Client: I have two sequences to work from, a target and a starting minibinder.
Target, kinesin light chain from Rotaria: MNDYSKALEFYKKAHKIAEKALPSNHPDLATSYSNIGGVYIDMGDYSKAFEFYEKALKIKEKTLPPNHPDLATSYSNIGGVYNDMGDYSKALEFYEKALKITEKALPSNHPNFATSYNNIGVVYKKMGNYSKALEFYDKALKISEIALPPNHPSLAFSYNNIGTAYCSKGDYSKALSFLEKALSIRQKSLPPTHPDIKRAMDNINYVKKKI
Starting binder: MEELKEFIEEIKELKEMAKELVEELEAQETGEEDYEREMMVGRQSKAGRIRSIREVVRQLERRLIARLKEEQQ

Here is the predicted structure of the unmutated complex.
């Protein structure tokens, strides 16, 4: 039995218990539906993921004001499903809905903007629009560099994504700069034999040959 | 009374499931995909899933405690 099957069983049992104890519009039930939807994403069952994310959204729409940040989370969840399915037009539509709510609810340096910008950047990268992807990745990175410690592994991932996007654009000097930042962070937390270290070094060597 | 006994047993079973699932997640190596999920809404890292599992149990335990106090009154 795989990890996703056990997680699904757990969240469904928890939901059943909560359903007995709570009114049908309780926010904990919306959270519970979202948890189940998240596991279905990991399993690749997008039909089921939509079903449960929509149930969570329905509760939130009935109980929250229209610019509440939790509505932005629901729209981003739905956008993520469309992104995984390759419907990039719909993914952007829902991610932009979430961004508009965030703009009305939160100051411009709030970490939720980094999440929104990263989501949009990923869609543009999958579409092959590397200039747009980099625009949004840069916005997300600026916020994350303030919010996270300088050697946080999530920053290494961000630098690596920016580096690979520059490589795809043919800007190998900028690609090298960001890939080296990512490797530096990873070397502080991983042994030199780790597959992530080897992959990072291979990518850097490839880019160096192109300069 | 019978409902309360059932509720207690269901939460005990859920806590055991949570313990096993958290132990399995803690035993897994953290990879690049896991850090990518930290940067995206609707995707849960290993740490995020562990926090979610624990919070789910905690919420139901609080509800059980509230029901036990009502029964003692």
């Amino acid at each position: 039995m795989n990890d996703y099957s056990k997680a699904l069983e757990f969240y469904k049992k928890a939901h059943k218990i909560a359903e007995k104890a709570l009114p049908s519009n309780h926010p904990d039930l919306a959270t519970s539906y979202s948890n189940i939807g998240g596991v279905y994403i990991d399993m690749g069952d997008y039909s089921k993921a939509f079903e449960f994310y929509e149930k969570a959204l329905k509760i939130k729409e009935k109980t929250l004001p229209p610019n509440h940040p939790d509505l932005a989370t629901s729209y981003s969840n739905i956008g993520g499903v469309y992104n995984d399915m390759g419907d990039y037009s719909k993914a952007l539509e829902f991610y932009e809905k979430a961004l508009k709510i965030t703009e009305k609810a939160l100051p411009s340096n709030h970490p939720n903007f980094a999440t929104s910008y990263n989501n949009i950047g990923v869609v543009y990268k999958k579409m092959g629009n590397y200039s747009k992807a980099l625009e949004f990745y840069d916005k997300a990175l600026k916020i994350s560099e303030i919010a996270l410690p300088p050697n946080h592994p999530s920053l290494a991932f961000s630098y690596n994504n920016i580096g690979t996007a520059y490589c795809s654009k043919g800007d190998y000097s900028k690609a090298l700069s960001f890939l080296e930042k990512a490797l530096s962070i990873r070397q502080k937390s991983l042994p030199p034999t780790h597959p992530d270290i080897k992959r990072a070094m291979d990518n850097i060597n490839y880019v160096k040959k192109k300069i | 009374m019978e409902e309360l006994k059932e509720f207690i047993e269901e939460i005990k079973e859920l806590k055991e499931m949570a313990k096993e699932l958290v132990e399995e997640l803690e035993a897994q190596e953290t990879g690049e995909e896991d850090y990518e999920r930290e940067m995206m809404v609707g995707r849960q890292s290993k740490a995020g899933r562990i926090r979610s599992i624990r919070e789910v149990v905690r919420q139901l335990e609080r509800r059980l405690i509230a029901r036990l106090k009502e029964e003692q009154q």
Where does the binder sit?

Consultant: It lies along a surface built mostly from target helices. Binder helix 1 places F7, L14, M17, A18 and L21 along target F10, I17 and their neighbors, while its acids face target lysines. Helix 2 reaches target P153, F157, R186 and R199. The loop at 41-44 meets target N77, G80 and D84, and helix 3 returns past target F10, Y11 and L22. The structures and binding effects discussed here are all computed; however reasonable they look, they are predictions, not measurements.

Client: Take the variant M40Y/G42R/I53F. What do those positions do beforehand?

Consultant: In the baseline, M40 is only loosely near target T115 and N119, G42 makes a backbone H-bond to target N77, and I53 packs on target F10. The calculation strongly disfavors the variant, so the baseline stays. Y40 now packs on target N118, but R42 finds no steady partner, and F53 leaves F10 for target Y11 and A14 as the whole pose shifts. Losing the loop's hydrogen bond may contribute, though the three mutations can't be separated.

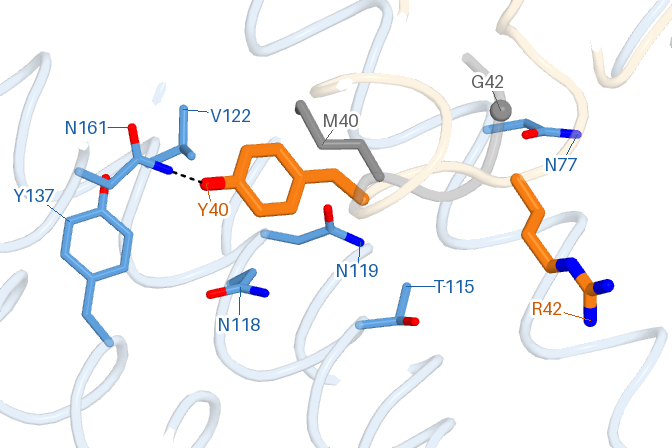
Close-up of M40Y and G42R, with the old side chains gray, the new ones orange and target residues including N77, T115, N118 and N119 blue. In every panel, a dashed line is a polar contact in that particular model; the discussion ignores those that don't recur across predictions.

Client: Next, I11L/L21P/M39L. Two of those swap one hydrophobic residue for another.

Consultant: And the third puts a proline inside helix 1. Beforehand, I11 just grazes target I17, L21 packs on target K6, A7 and F10, and M39 packs on target S154 and F157. This variant is predicted to bind far more weakly, and it is not carried forward. Its modelled pose is too uncertain to read new contacts from. Proline disrupts helices, so L21P is the likeliest culprit, but that is an inference, since no variant tests it alone.

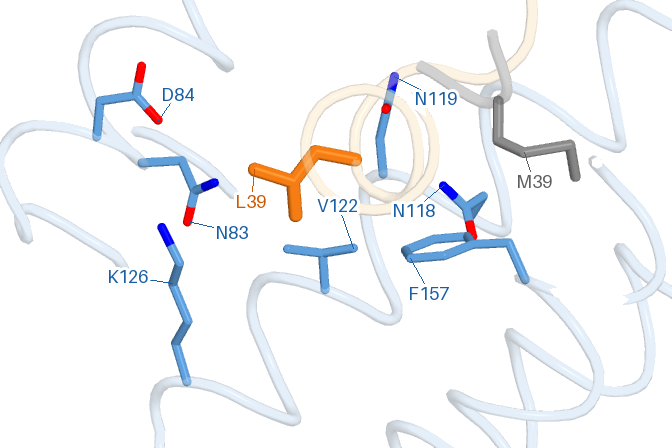
Close-up of M39L, with the variant laid onto the earlier design's pose, near target N118, N119, V122 and F157.

Client: What about E13L/Y35D/V57L?

Consultant: E13 forms a salt bridge with target K13, Y35 packs on target P153, and V57 packs on target F10. Predicted affinity is much lower with the three mutations, and the baseline is unchanged. L13 and D35 have no steady target contact, while L57 keeps F10 and adds target A14. The pose also shifts. A plausible reading is that the loss of a charge pair and an aromatic contact outweighs the small gain at 57.

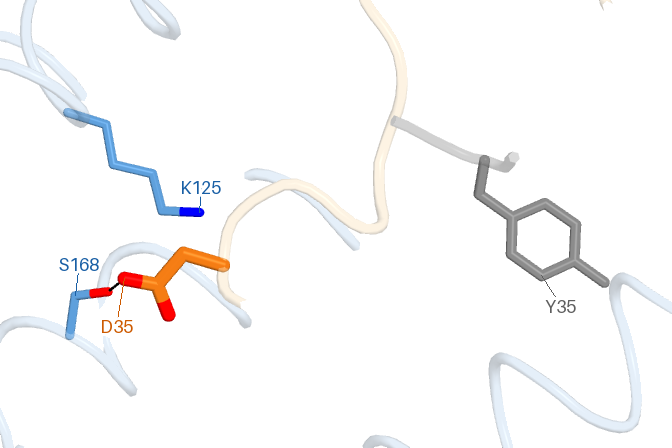
Close-up of Y35D, with the old binder laid onto the new pose, near target K125 and S168.

Client: Then A18L/M40Y/I53M, which puts larger side chains at 18 and 40.

Consultant: A18 and I53 both pack on target F10, and M40 is still only loosely placed by target T115 and N119. The calculation disfavors this variant, and the baseline holds. L18 keeps F10, Y40 stays loose near N119, and M53 spreads over target F10, Y11, S32 and N35. Elsewhere, V56 loses target Y11 and L60 loses target A14. The new contacts at 53 would suggest a gain, so the contacts alone don't settle the result; crowding from the bulkier side chains is one possibility.

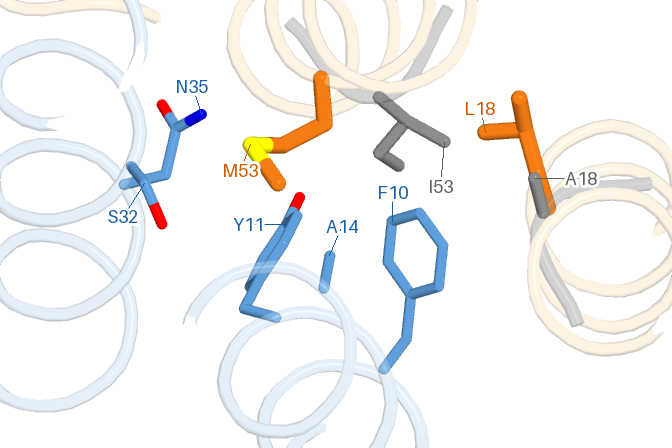
Close-up of I53M and A18L, with the old binder laid onto the new pose, near target F10, Y11, A14, S32 and N35.

Client: Consider I53K/L60Y/R63Q, all on helix 3.

Consultant: Here I53 packs on target F10, L60 on target A14, I17 and A18, and R63 on target L22. The variant is predicted to bind far more weakly, so it is dropped. Yet K53 still packs on F10, and Y60 keeps all three of its partners while adding H-bonds to the backbone of A14 and A18. Q63 only brushes target A21, L22 and D28. My inference is that a charged and a polar side chain suit this largely nonpolar strip poorly, but the mutations are not tested singly.

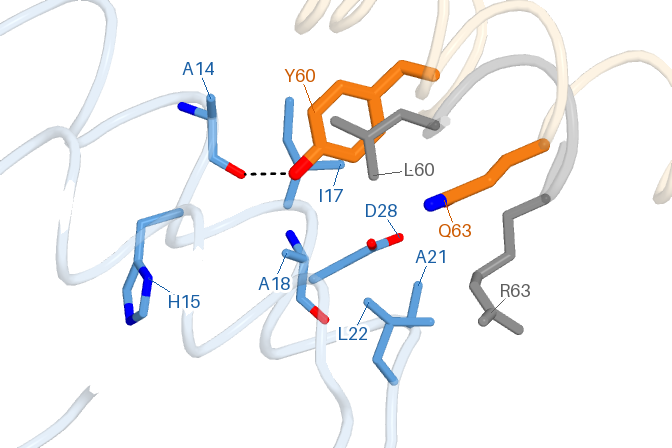
Close-up of L60Y and R63Q near target A14, I17, A18, A21, L22 and D28.

Client: How does A18K/G31T/Q44K fare?

Consultant: To begin with, A18 packs on target F10, G31 sits loosely by target D196, and Q44 loosely by target Y11. Predicted affinity is essentially level, which leaves the baseline in place. K18 is only loosely near F10, T31 touches nothing steadily, and K44 drifts toward target N35. Binder E20 gains a salt bridge with target K6 while E32 loses one with target R199, an exchange that may help explain the even result.

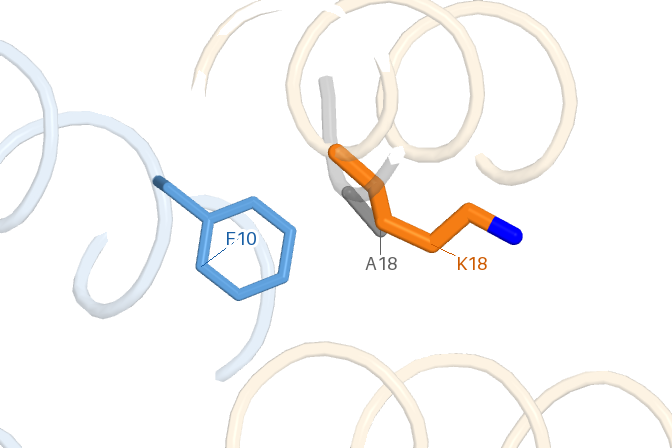
Close-up of A18K beside target F10.

Client: And L21W/E38R/R63Y, with two new aromatics?

Consultant: L21 packs on target K6, A7 and F10, E38 has no steady contact, and R63 packs on target L22. By the calculation this variant is neutral, and it is not adopted. W21 keeps its old partners, adds target Y11 and H-bonds to target D3. Y63 packs on target A18, A21 and L22 and H-bonds to target D28, while R38 still contacts nothing steadily. Against that, M17 loses target K13, E24 loses its packing on target K6, and Q28 loses its H-bond to D3, so gains and losses may roughly cancel.

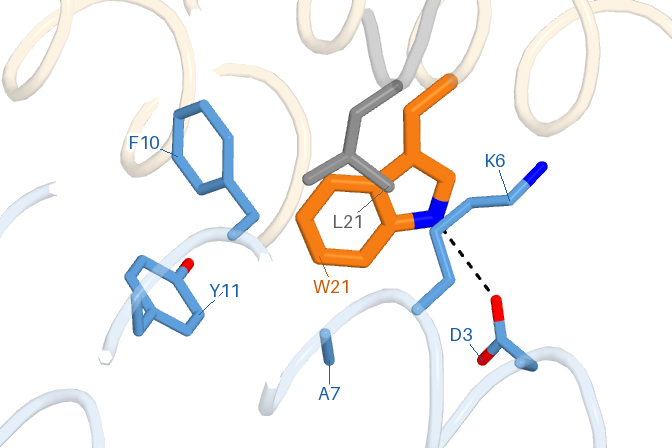
Close-up of L21W near target D3, K6, A7, F10 and Y11.

Client: Now Y35V/V41T/S52R.

Consultant: Y35 packs on target P153, V41 on target S76 and T115, and S52 H-bonds to target Y11. No real change in binding is predicted, so the baseline stays put. V35 has no steady contact, T41 trades its packing for an H-bond to target N119, and R52 packs on target Y11 and N35 and H-bonds to N35. Meanwhile R43 loses its packing on target I41, and R49 its salt bridge with target D42. New polar contacts may be offsetting the lost ones.

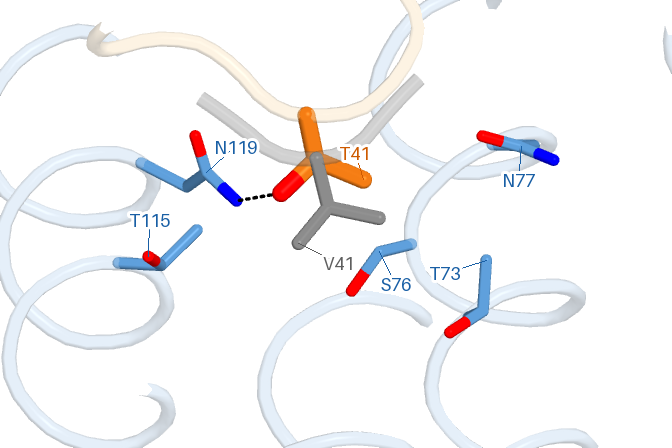
Close-up of V41T near target S76, N77, T115 and N119.

Client: V41G/R43L/R63F removes two arginines. What are they doing?

Consultant: R43 is busy: it packs on target I41, H-bonds to the backbone of G80 and forms a salt bridge with target D84. R63 packs on target L22, and V41 on target S76 and T115. The calculation favors this variant, which becomes the new baseline. G41 and L43 make only loose contacts, but F63 packs on target I17, A18, A21 and L22. An aromatic side chain suits that nonpolar patch, which probably helps, though the credit can't be assigned to one mutation.

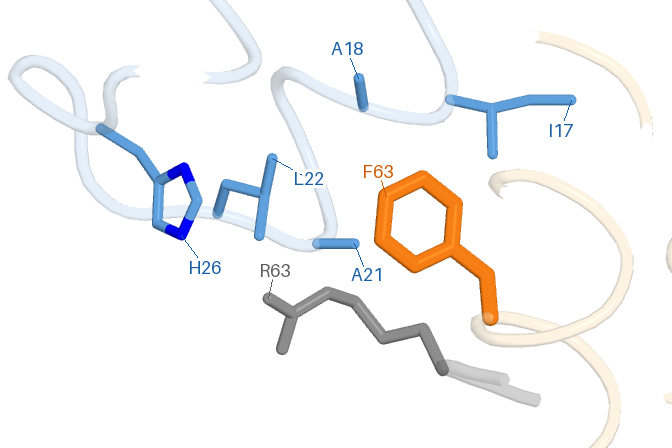
Close-up of R63F near target I17, A18, A21 and L22.

Client: On that baseline, L14F/E24I/E32D?

Consultant: L14 packs on target F10 and K13, E24 sits near the like charge of target D3, and E32 H-bonds to target N160. Predicted affinity is lower, and the variant is set aside. F14 adds target A14, I24 packs on D3, and D32 pairs with target R186 but lies near the acidic D196. F63 loses target I17. Those contacts don't clearly explain the drop, since several look like improvements.

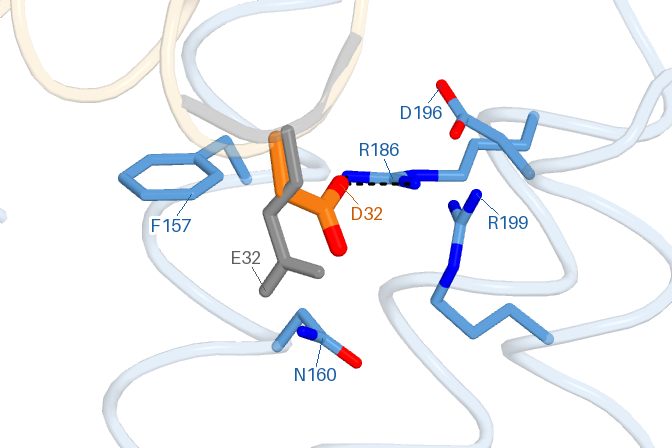
Close-up of E32D near target F157, N160, R186, D196 and R199.

Client: And F7Y/M40Y/R49Y, three tyrosines at once?

Consultant: F7 packs on target I17, M40 on target N119 and V122, and R49 on target Y11, with a salt bridge to target D42. The variant comes out about even with the baseline, which is kept. Y7 keeps I17 and Y40 keeps V122. Y49 packs on target M1, Y11, V39 and D42 and replaces the salt bridge with an H-bond to D42. E32 loses its H-bond to target N160 and Y35 its packing on target F157, which may balance the gains around 49.

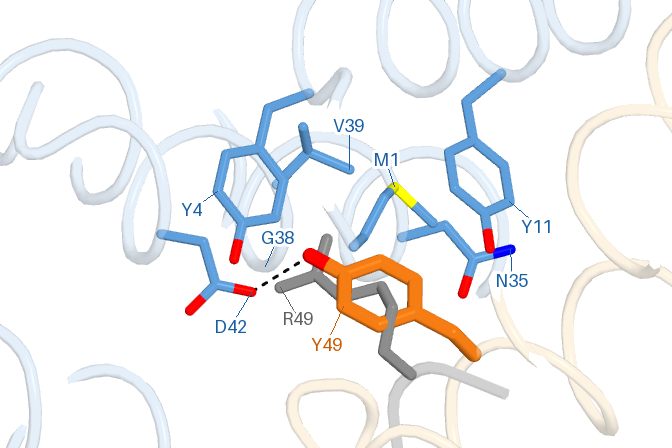
Close-up of R49Y near target M1, Y11, V39 and D42.

Client: E20D/E29D/L43V looks conservative.

Consultant: It shortens two acids and trims a leucine. E20 forms a salt bridge with target K6, E29 is loosely near target P195, and L43 loosely near target S34 and N35. The calculation sees next to no difference, and the baseline carries on. D20 keeps its salt bridge, D29 has no steady contact, and V43 stays loosely by N35. With charge preserved at 20 and little contact at the other two positions, a flat result is unsurprising.

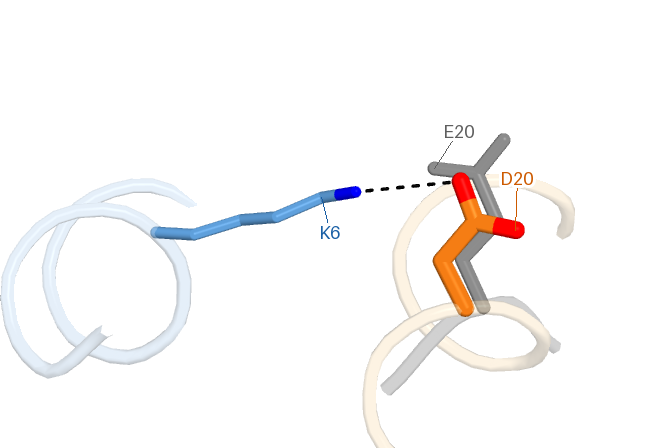
Close-up of E20D beside target K6.

Client: Next is M40N/Q44W/V56L.

Consultant: M40 packs on target N119 and V122. Q44 packs on target G38 and I41 and H-bonds to target D42 and to the backbone of G38. V56 packs on target F10 and Y11. This variant is predicted to bind more weakly and goes no further. N40 H-bonds to N119 but loses its packing, W44 moves onto target I41, Y53, N77 and G80, and L56 adds target A14. The tryptophan gives up Q44's polar contacts with G38 and D42, a possible cost, though the other mutations may share it.

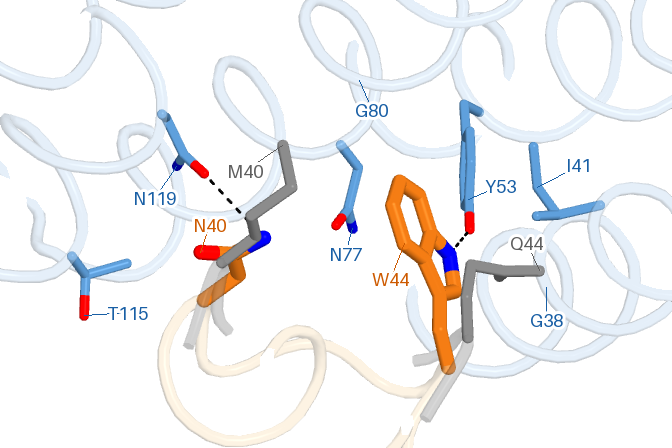
Close-up of Q44W and M40N near target G38, I41, Y53, N77, G80 and N119.

Client: What of E13K/A18M/Y35F?

Consultant: E13 pairs with target K13, A18 packs on target F10, and Y35 on target F157. The calculation comes down against the variant, leaving the baseline as it is. K13 in the binder has no steady contact, while M18 and F35 keep their old partners. F63 also loses target I17 and A18. Reversing the charge opposite a target lysine is a likely penalty, but the effect can't be pinned on E13K alone.

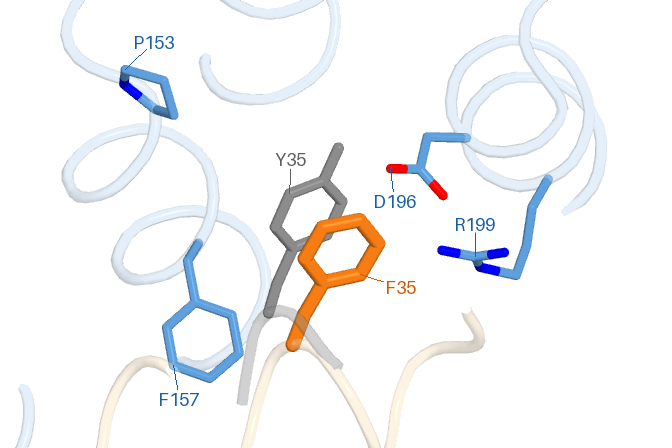
Close-up of Y35F near target P153, F157, D196 and R199.

Client: G42R/R49Y/V56T brings back two mutations from earlier variants.

Consultant: The setting differs, though: position 43 is now leucine, and G42 has no steady contact to lose. R49 packs on target Y11 and pairs with target D42, and V56 packs on target F10 and Y11. Predicted affinity is higher, and this variant becomes the baseline. R42 packs on target G80 and forms a salt bridge with target D84, the acid R43 once held. Y49 packs on target Y11 and V39 and H-bonds to D42, while T56 keeps only F10. The new charge pair at 42 is a reasonable explanation, but the three mutations arrive together.

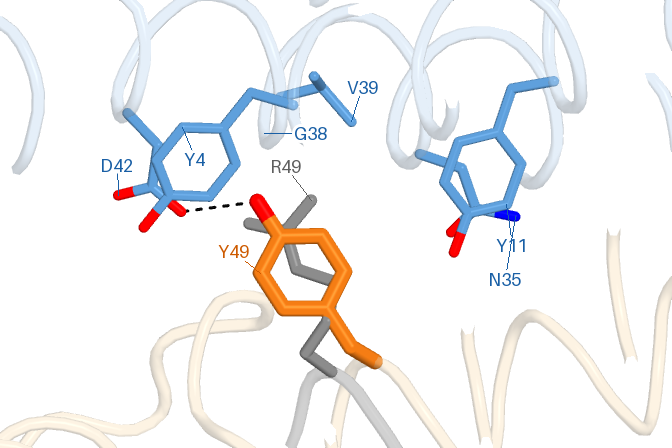
Close-up of R49Y near target Y11, N35, G38, V39 and D42.

Client: Which design stands as the overall best?

Consultant: That last variant, which also carries V41G, R43L and R63F.
Final binder: MEELKEFIEEIKELKEMAKELVEELEAQETGEEDYEREMMGRLQSKAGYIRSIRETVRQLERFLIARLKEEQQ

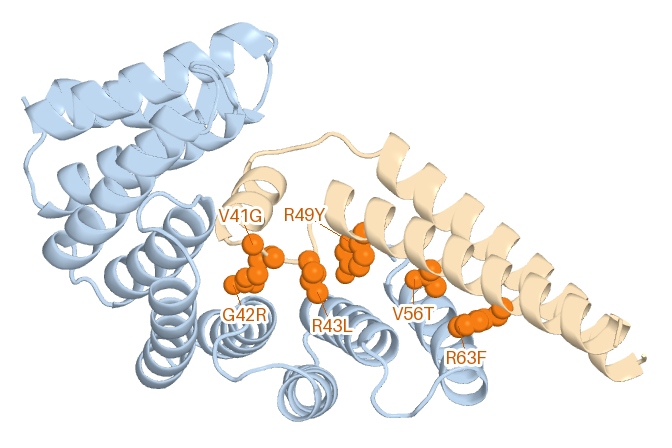
The whole final complex, with the target pale blue, the binder pale orange and the side chains that differ from the start shown as orange spheres.

Client: So what does this target want from a binder?

Consultant: The predictions favor a nonpolar core on helices 1 and 3. F7, L14, M17, A18, L21, I53, V57 and L60 cover target F10, A14, I17 and nearby residues. Every replacement tried at 53 sits in a disfavored variant, so isoleucine looks worth keeping, although other mutations always accompany it. At 63, phenylalanine appears in a favored variant, tyrosine in a neutral one and glutamine in a strongly disfavored one, which points to an aromatic side chain over target A18, A21 and L22.

Around that core, charge should complement the target: an acid at 20 for target K6, E32 for R186 and R199, and one arginine in the loop for D84. That arginine is predicted to work at 42 when 43 is leucine, but not when 43 is also arginine. At 49, tyrosine can stand in for arginine beside target D42. Position 13 is best left acidic, since both leucine and lysine there fall in disfavored variants.

What to avoid is proline within helix 1, and probably lysine at 53. Larger nonpolar residues at 18 also come with lower predicted affinity, though never in isolation. Position 43 tolerates valine or leucine, and 40 accepts tyrosine in some settings, so those are freer places to vary.